Biochemist: The target is an SsfX3-like N-terminal domain-containing protein, possibly just one domain of it: MRLSAEALAPLLHGALEHEVTSRGLLPWRLPAAARRQTTDPGVARVAAEPSGVHLDFRTEATDIVLLTHPTRELTGDEAVDAAVYDVVVDGELYAQLRAPVQGVGTTRRGDPITGEVASTGGADARIELLPLPPGTHDVQIWLPHEERTELIGLETDAELSPSVAAGKTRWLHHGSSISHGFAVSHPTGT

The starting binder is a nanobody, numbered sequentially along its chain: QVQLQESGGGLVQAGGSLRLSCAASGSISDSYYWGWYRQAPGKLRELVAAINGNGNALYADSVKGRFTISRDNAKNTVYLQMNSLKAEDTAVYYCNAKEHDIDERENYWGQGTQVTVSS

Structure prediction before any mutation:
Amino acid sequence: MRLSAEALAPLLHGALEHEVTSRGLLPWRLPAAARRQTTDPGVARVAAEPSGVHLDFRTEATDIVLLTHPTRELTGDEAVDAAVYDVVVDGELYAQLRAPVQGVGTTRRGDPITGEVASTGGADARIELLPLPPGTHDVQIWLPHEERTELIGLETDAELSPSVAAGKTRWLHHGSSISHGFAVSHPTGT
Amino acid sequence: QVQLQESGGGLVQAGGSLRLSCAASGSISDSYYWGWYRQAPGKLRELVAAINGNGNALYADSVKGRFTISRDNAKNTVYLQMNSLKAEDTAVYYCNAKEHDIDERENYWGQGTQVTVSS
């Protein structure tokens, strides 16, 4: 089944508000200075706390694709880096997914000398979650904090419902190396 | 219409390495998931590793740091590099591919290749 951007709004957390766009739903982040407990490093928050927008839901789905359109701001010959979506399952980091780069999203590139901005459009991003474990799970998908992300929709093989733990769940990078195992196994997407 | 063929299985001593290959007949360019599964005698088939169209990979906890999944889109082939093999890794290994989007899900399986790790 496919969920529209409007259907994702009840699952969305960490945004001050959202804007309806021609593509879908554009969440507006909390101000950059707004950090929950980031000044307390002793709370096992040795990794940077992800401060931002996430989807939070309960599901029996095993196959999920999130549809987005990223917009990024670059200067000069700066390369486009893959944005990272964090997937949390049952309160534990499950995967860090590098978004596709080539031909994807909108890139606004400023000329450092003239100040002129060139805009190059591309396709929508398909963020393919790796297979979820069987059974009922609480799932969070954290949006990249370094770019604007329009939510277009979500494809799923089961229904999604709001999680009772939504917006209250914290995940921790104890050992911090667990997430990097996923990234090391990918060929560079150049 | 896609057919999957595994190769590279065999007998290996504990601590050794094998590289499994799975080649597809026909195009899987829109397939979003390749997976390697395994089944030991008397056990359920379990996921070993998966890779999506963007190259993101997932591993079972039992193989993390020892196994690496990769894909070669030009050859319609997925690989499983298996290092530091243990007796517990003995199983039939199956290649899996899903062709593309969830509404038209097609799920292809290979015939399997035996991996046997001698202690």
């Amino acid at each position: 089944m496919r969920l529209s951007a409007e259907a994702l709004a009840p699952l969305l957390h960490g945004a001050l508000e959202h804007e309806v766009t021609s593509r879908g739903l554009l969440p507006w982040r909390l101000p950059a200075a707004a950090r929950r407990q980031t000044t307390d490093p002793g709370v096992a928050r040795v990794a940077a706390e992800p401060s931002g927008v996430h989807l939070d839901f309960r599901t029996e789905a095993t196959d999920i694709v999130l549809l987005t359109h990223p917009t990024r701001e670059l200067t000069g010959d700066e390369a486009v880096d893959a944005a990272v979506y964090d997937v949390v399952v049952d309160g534990e980091l499950y995967a860090q997914l590098r978004a596709p780069v080539q031909g994807v999203g909108t890139t606004r590139r400023g000329d450092p000398i003239t100040g002129e901005v060139a805009s190059t459009g591309g396709a929508d991003a398909r963020i393919e979650l790796l297979p979820l474990p069987p059974g009922t799970h609480d799932v969070q998908i954290w949006l990249p904090h370094e770019e604007r992300t329009e939510l277009i929709g979500l494809e799923t093989d089961a229904e999604l419902s709001p999680s009772v733990a939504a917006g209250k769940t914290r995940w921790l990078h104890h050992g911090s190396s667990i997430s990097h195992g996923f990234a090391v196994s990918h060929p560079t997407g150049t | 219409q896609v057919q999957l063929q595994e190769s590279g299985g065999g007998l290996v001593q504990a601590g050794g390495s094998l590289r499994l290959s799975c080649a597809a007949s026909g195009s899987i360019s829109d397939s979003y998931y390749w997976g390697w599964y395994r089944q030991a005698p008397g056990k359920l088939r379990e996921l070993v590793a998966a890779i999506n169209g963007n190259g993101n990979a997932l591993y079972a906890d039992s193989v993390k740091g020892r196994f690496t999944i990769s894909r070669d889109n030009a050859k319609n082939t997925v690989y499983l590099q298996m290092n530091s093999l243990k007796a517990e890794d003995t199983a039939v290994y199956y290649c899996n591919a899903k062709e593309h989007d969830i509404d038209e899900r097609e799920n292809y399986w290979g015939q399997g290749t035996q991996v046997t790790v001698s202690s």

Structural biologist: All structures and outcomes here come from comparing computed predictions, with nothing measured.

Biochemist: The first trial is Y33K, in the binder's CDR1. Good or bad for binding?

Structural biologist: Very bad, the predictions say. Y33 rests against the target's P131, whereas the lysine variant has no reliable docking position. Aromatic rings pair well with proline, and a flexible, charged chain is probably a poor substitute.

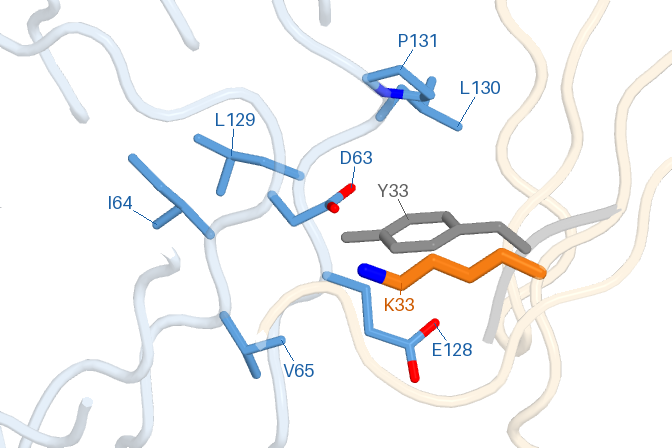
Y33K laid onto the parent's pose, with the old side chain gray, the new one orange, and target residues including D63, L130 and P131 blue. These views use one predicted model apiece and draw its polar contacts as dashes; some don't hold up in repeat predictions, and the text doesn't count them.

Biochemist: Does L58I, in CDR2, favour binding or disfavour it?

Structural biologist: It is predicted to disfavour it. L58 nestles against the target's Y94 and L130, and with isoleucine the binder's placement becomes uncertain. Both side chains are hydrophobic and equal in size, so the position of the branch seems to matter.

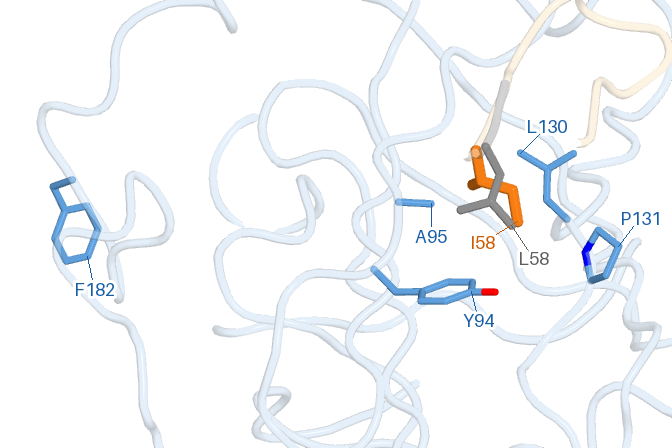
L58I beside target residues Y94, A95, L130 and P131.

Biochemist: Should I102G, in CDR3, be avoided?

Structural biologist: Not necessarily; predicted binding is about the same. I102 lies against the target's E155, T156 and D157. Glycine makes no lasting contact and the binder shifts, so that packing appears dispensable. The starting design remains the parent, the best so far on which each swap is made.

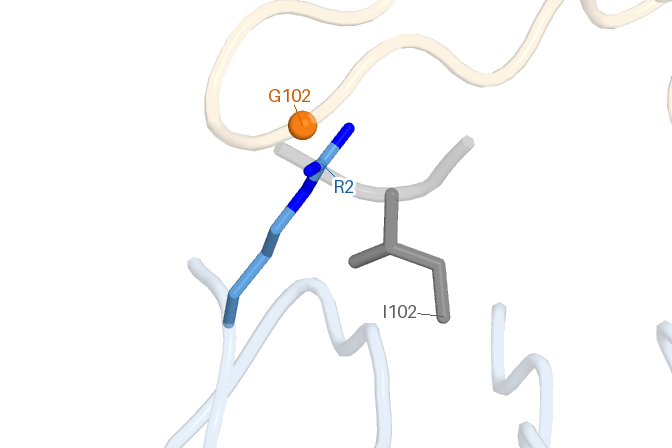
I102G near target R2, with the old binder laid onto the new pose.

Biochemist: Is I102Y good or bad?

Structural biologist: Bad for predicted binding. Isoleucine's contacts with target residues E155 to D157 give way to an unsettled complex. Since removing the side chain is tolerated, the trouble may lie in accommodating tyrosine.

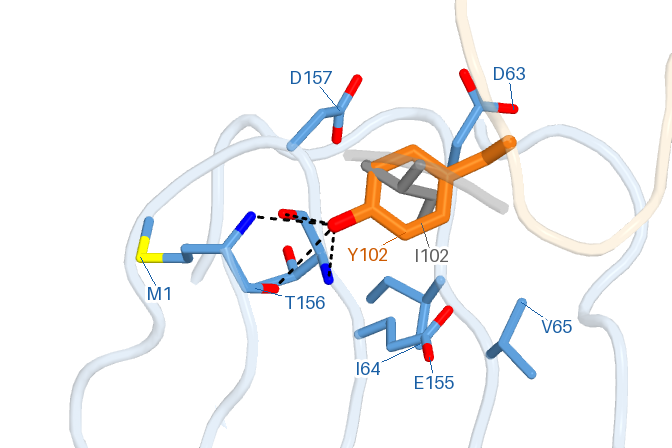
I102Y with target residues M1, D63, E155, T156 and D157.

Biochemist: Back in CDR1, does Y33F favour binding?

Structural biologist: It strongly disfavours it in the predictions. Phenylalanine keeps the ring that meets the target's P131, yet no dependable arrangement emerges. That points to the missing hydroxyl, though the proline contact alone doesn't explain why.

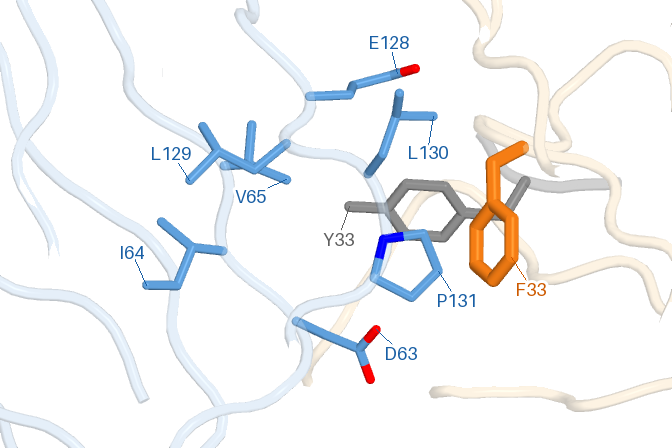
Y33F with target residues D63, E128, L130 and P131.

Biochemist: Should H100L, in CDR3, be avoided?

Structural biologist: No, it boosts predicted binding. Histidine has no consistent partner, while leucine reaches the target's D63 and V65, plausibly because a nonpolar side chain suits the valine. The binder's I102 also trades target T156 for R2. This becomes the parent.

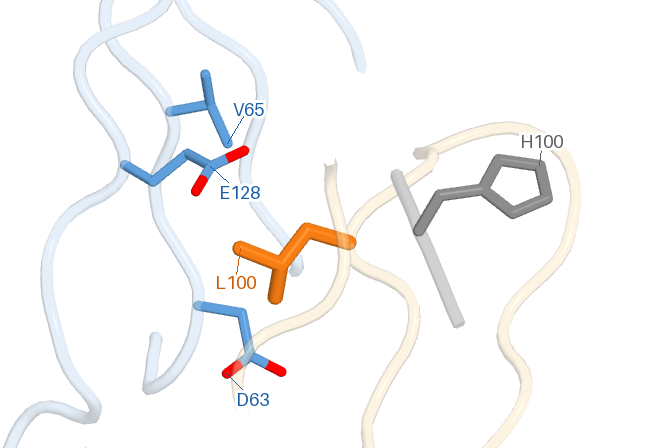
H100L with target D63, V65 and E128, the old binder laid onto the new pose.

Biochemist: Good or bad for binding: R105D, in the same loop?

Structural biologist: Very bad, as modelled. R105 forms a salt bridge with the target's D63, and the aspartate variant cannot be placed with confidence. Reversing the charge probably turns attraction into repulsion.

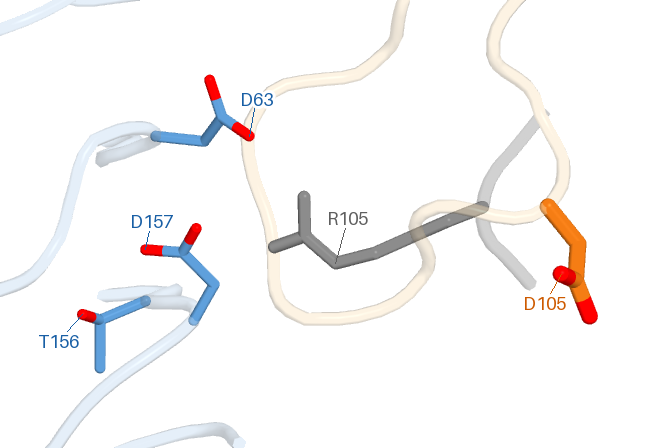
R105D laid onto the parent's pose, with target D63, T156 and D157.

Biochemist: With H100L in place, does L58I favour binding or disfavour it?

Structural biologist: It disfavours predicted binding, this time heavily. Leucine's fit against the target's Y94 and L130 again gives way to uncertain docking. The CDR3 improvement doesn't seem to relax the shape requirement here.

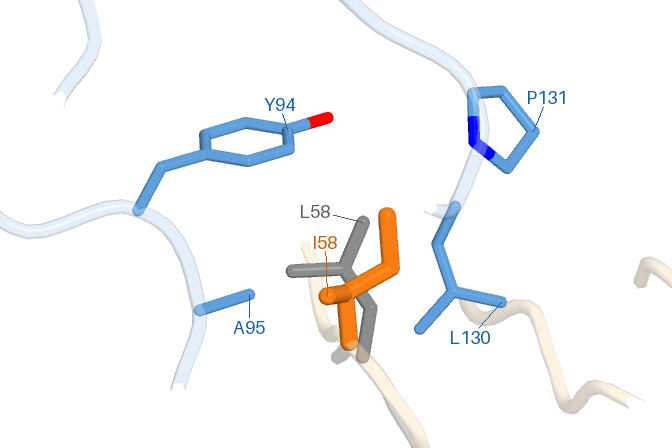
L58I with target residues Y94, A95, L130 and P131.

Biochemist: Is Y32N, in CDR1, a swap to avoid?

Structural biologist: No, computed binding improves greatly. Y32 has no stable contact, and asparagine only grazes the target's E128. The gains are next door: binder S31 now hydrogen-bonds to target R126 and E128, and binder Y33 leans on target D63. Perhaps the smaller residue lets the loop settle closer. Y32N joins H100L in the parent.

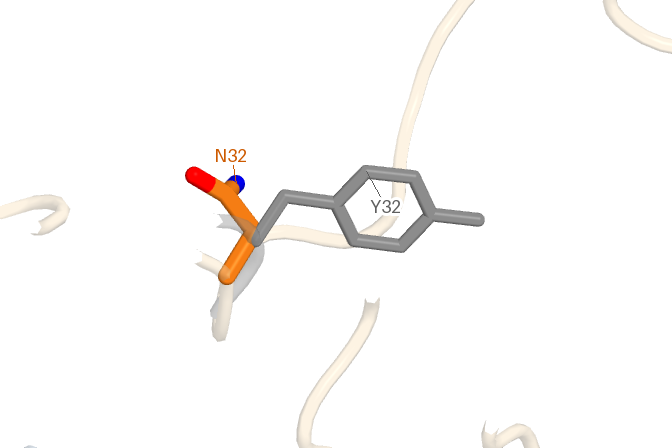
Y32N, with no target residue close enough to be drawn.

Biochemist: And Y33F on this parent, good or bad?

Structural biologist: Very bad for predicted binding. Here tyrosine touches the target's D63 and P131 and hydrogen-bonds to D63. Phenylalanine sits against target L130 and P131 in a shifted complex, without D63. This suggests that the hydroxyl holds the ring in position.

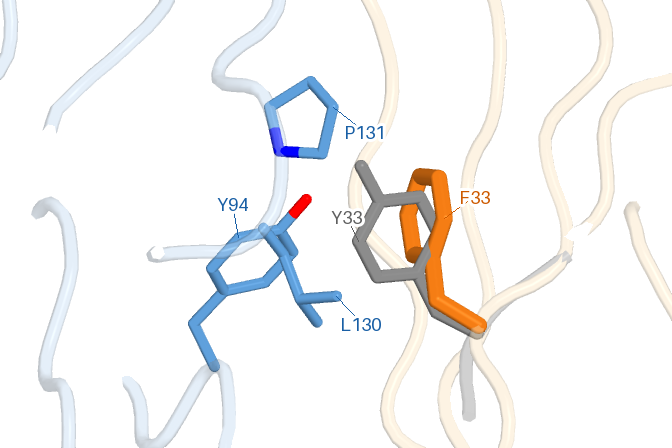
Y33F with target Y94, L130 and P131, the old binder laid onto the new pose.

Biochemist: Does N52L, in CDR2, help binding or hinder it?

Structural biologist: It is expected to hinder it severely. N52 hydrogen-bonds to the backbone of target E128 and touches L130; with leucine, no convincing complex appears. Leucine is similar in size but its side chain cannot make that bond, which is the likely problem.

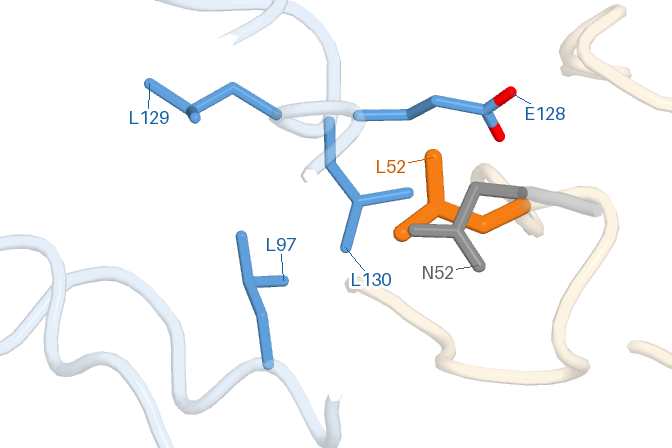
N52L laid onto the parent's pose, with target L97, E128, L129 and L130.

Biochemist: Should the neighbouring swap G53Y be avoided?

Structural biologist: Yes, predicted binding drops sharply. The backbone of G53 hydrogen-bonds to the target's E128. Tyrosine bonds to target Q96 instead, the binder moves, and its N52 loses touch with target L130. The ring may be too bulky for the original arrangement.

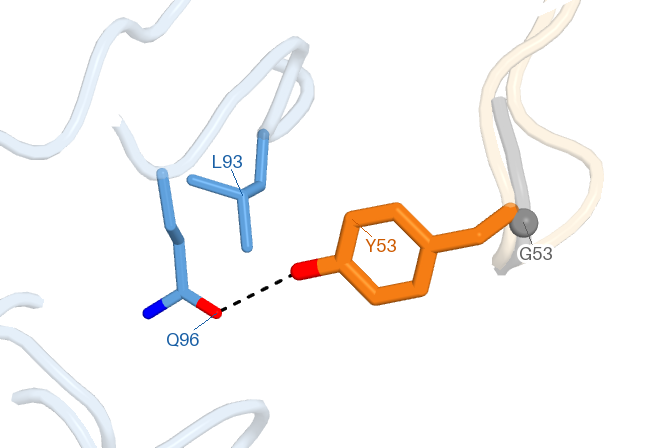
G53Y with target L93 and Q96, the old binder laid onto the new pose.

Biochemist: Good or bad: S31T, in CDR1?

Structural biologist: Very bad, by the predictions. Serine hydrogen-bonds to the target's R126 and E128, whereas threonine merely brushes E128. The hydroxyl is still there, but the added methyl group may keep it from pointing the same way.

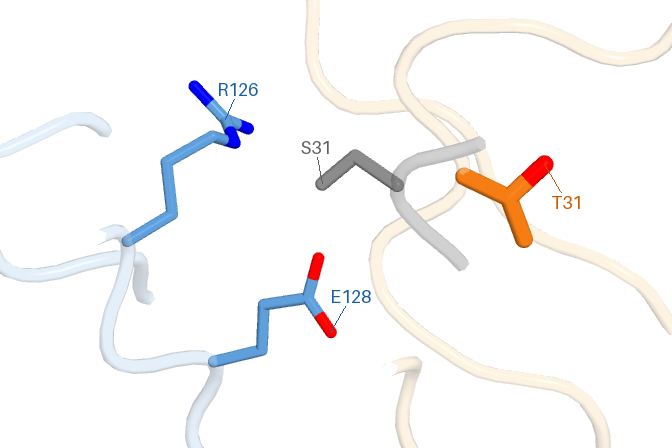
S31T with target R126 and E128.

Biochemist: Does G53S, in CDR2, favour binding or disfavour it?

Structural biologist: It favours it, as modelled. Serine keeps the backbone hydrogen bond to the target's E128 and also bonds to it through its side chain, although binder L47 loses contact with target P131. A small polar group apparently fits where tyrosine doesn't. The parent takes on G53S.

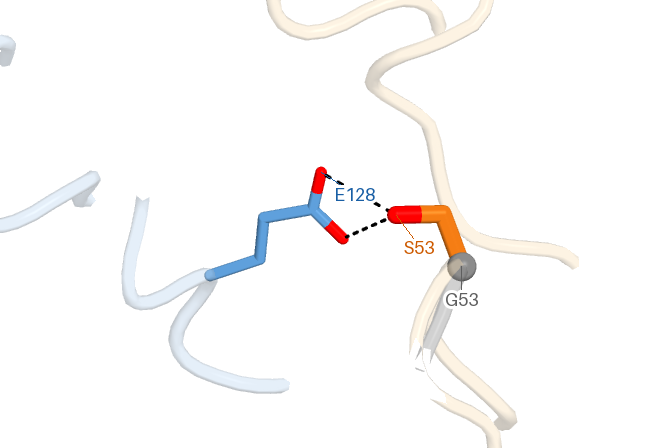
G53S with target E128.

Biochemist: Should I102F, in CDR3, be avoided?

Structural biologist: Not necessarily; it's predicted to be roughly neutral. Isoleucine now meets the target's M1, R2 and E155. Phenylalanine keeps M1 and R2 but loses E155, while the backbone of binder L100 gains a hydrogen bond to target R126. These changes may offset each other, and the parent keeps isoleucine.

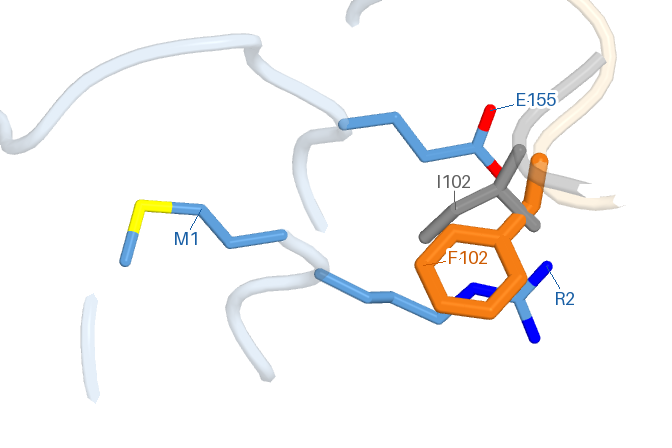
I102F with target M1, R2 and E155.

Biochemist: Which design is best overall?

Structural biologist: The one carrying Y32N, G53S and H100L. Its interface is confidently modelled, and it is predicted to bind far better than the start: QVQLQESGGGLVQAGGSLRLSCAASGSISDSNYWGWYRQAPGKLRELVAAINSNGNALYADSVKGRFTISRDNAKNTVYLQMNSLKAEDTAVYYCNAKELDIDERENYWGQGTQVTVSS

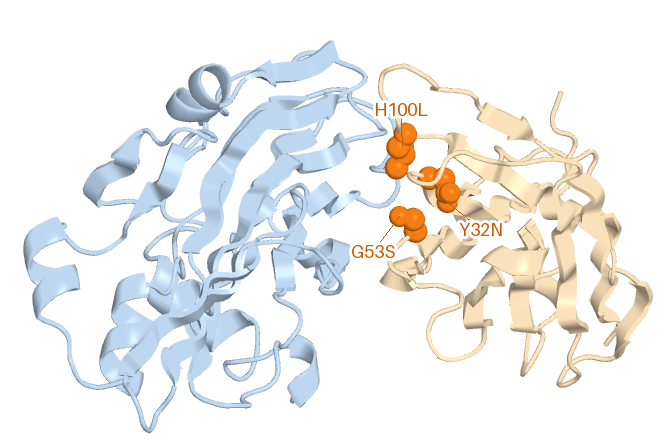
The whole final complex, target pale blue and binder pale orange, with the side chains from Y32N, G53S and H100L as orange spheres.

Biochemist: So what does this target want from a binder?

Structural biologist: The predictions favour compact hydrogen-bonding residues around the target's R126 and E128: serine at binder positions 31 and 53, and asparagine at 52. Asparagine at 32 seems to help through its neighbours.

They also favour tyrosine at 33, with its ring on target P131 and its hydroxyl at D63, leucine at 58 against target Y94 and L130, and leucine at 100 against target V65. The binder's A50, N54 and N56 make contacts too, but are untested.

Positive charge appears to suit the area around target D63. Binder K98 forms a salt bridge there, and reversing the charge of R105 is costly, although R105 is not among the final design's main contacts.

Binder position 102 is more forgiving: glycine and phenylalanine are about neutral on their respective parents, though tyrosine does worse. Elsewhere, the predictions argue against a bulky ring at 53, leucine at 52 and lysine at 33. Even the conservative-looking S31T, Y33F and L58I weaken predicted binding, so exact shape and hydrogen-bond geometry seem to count for more than general chemical similarity.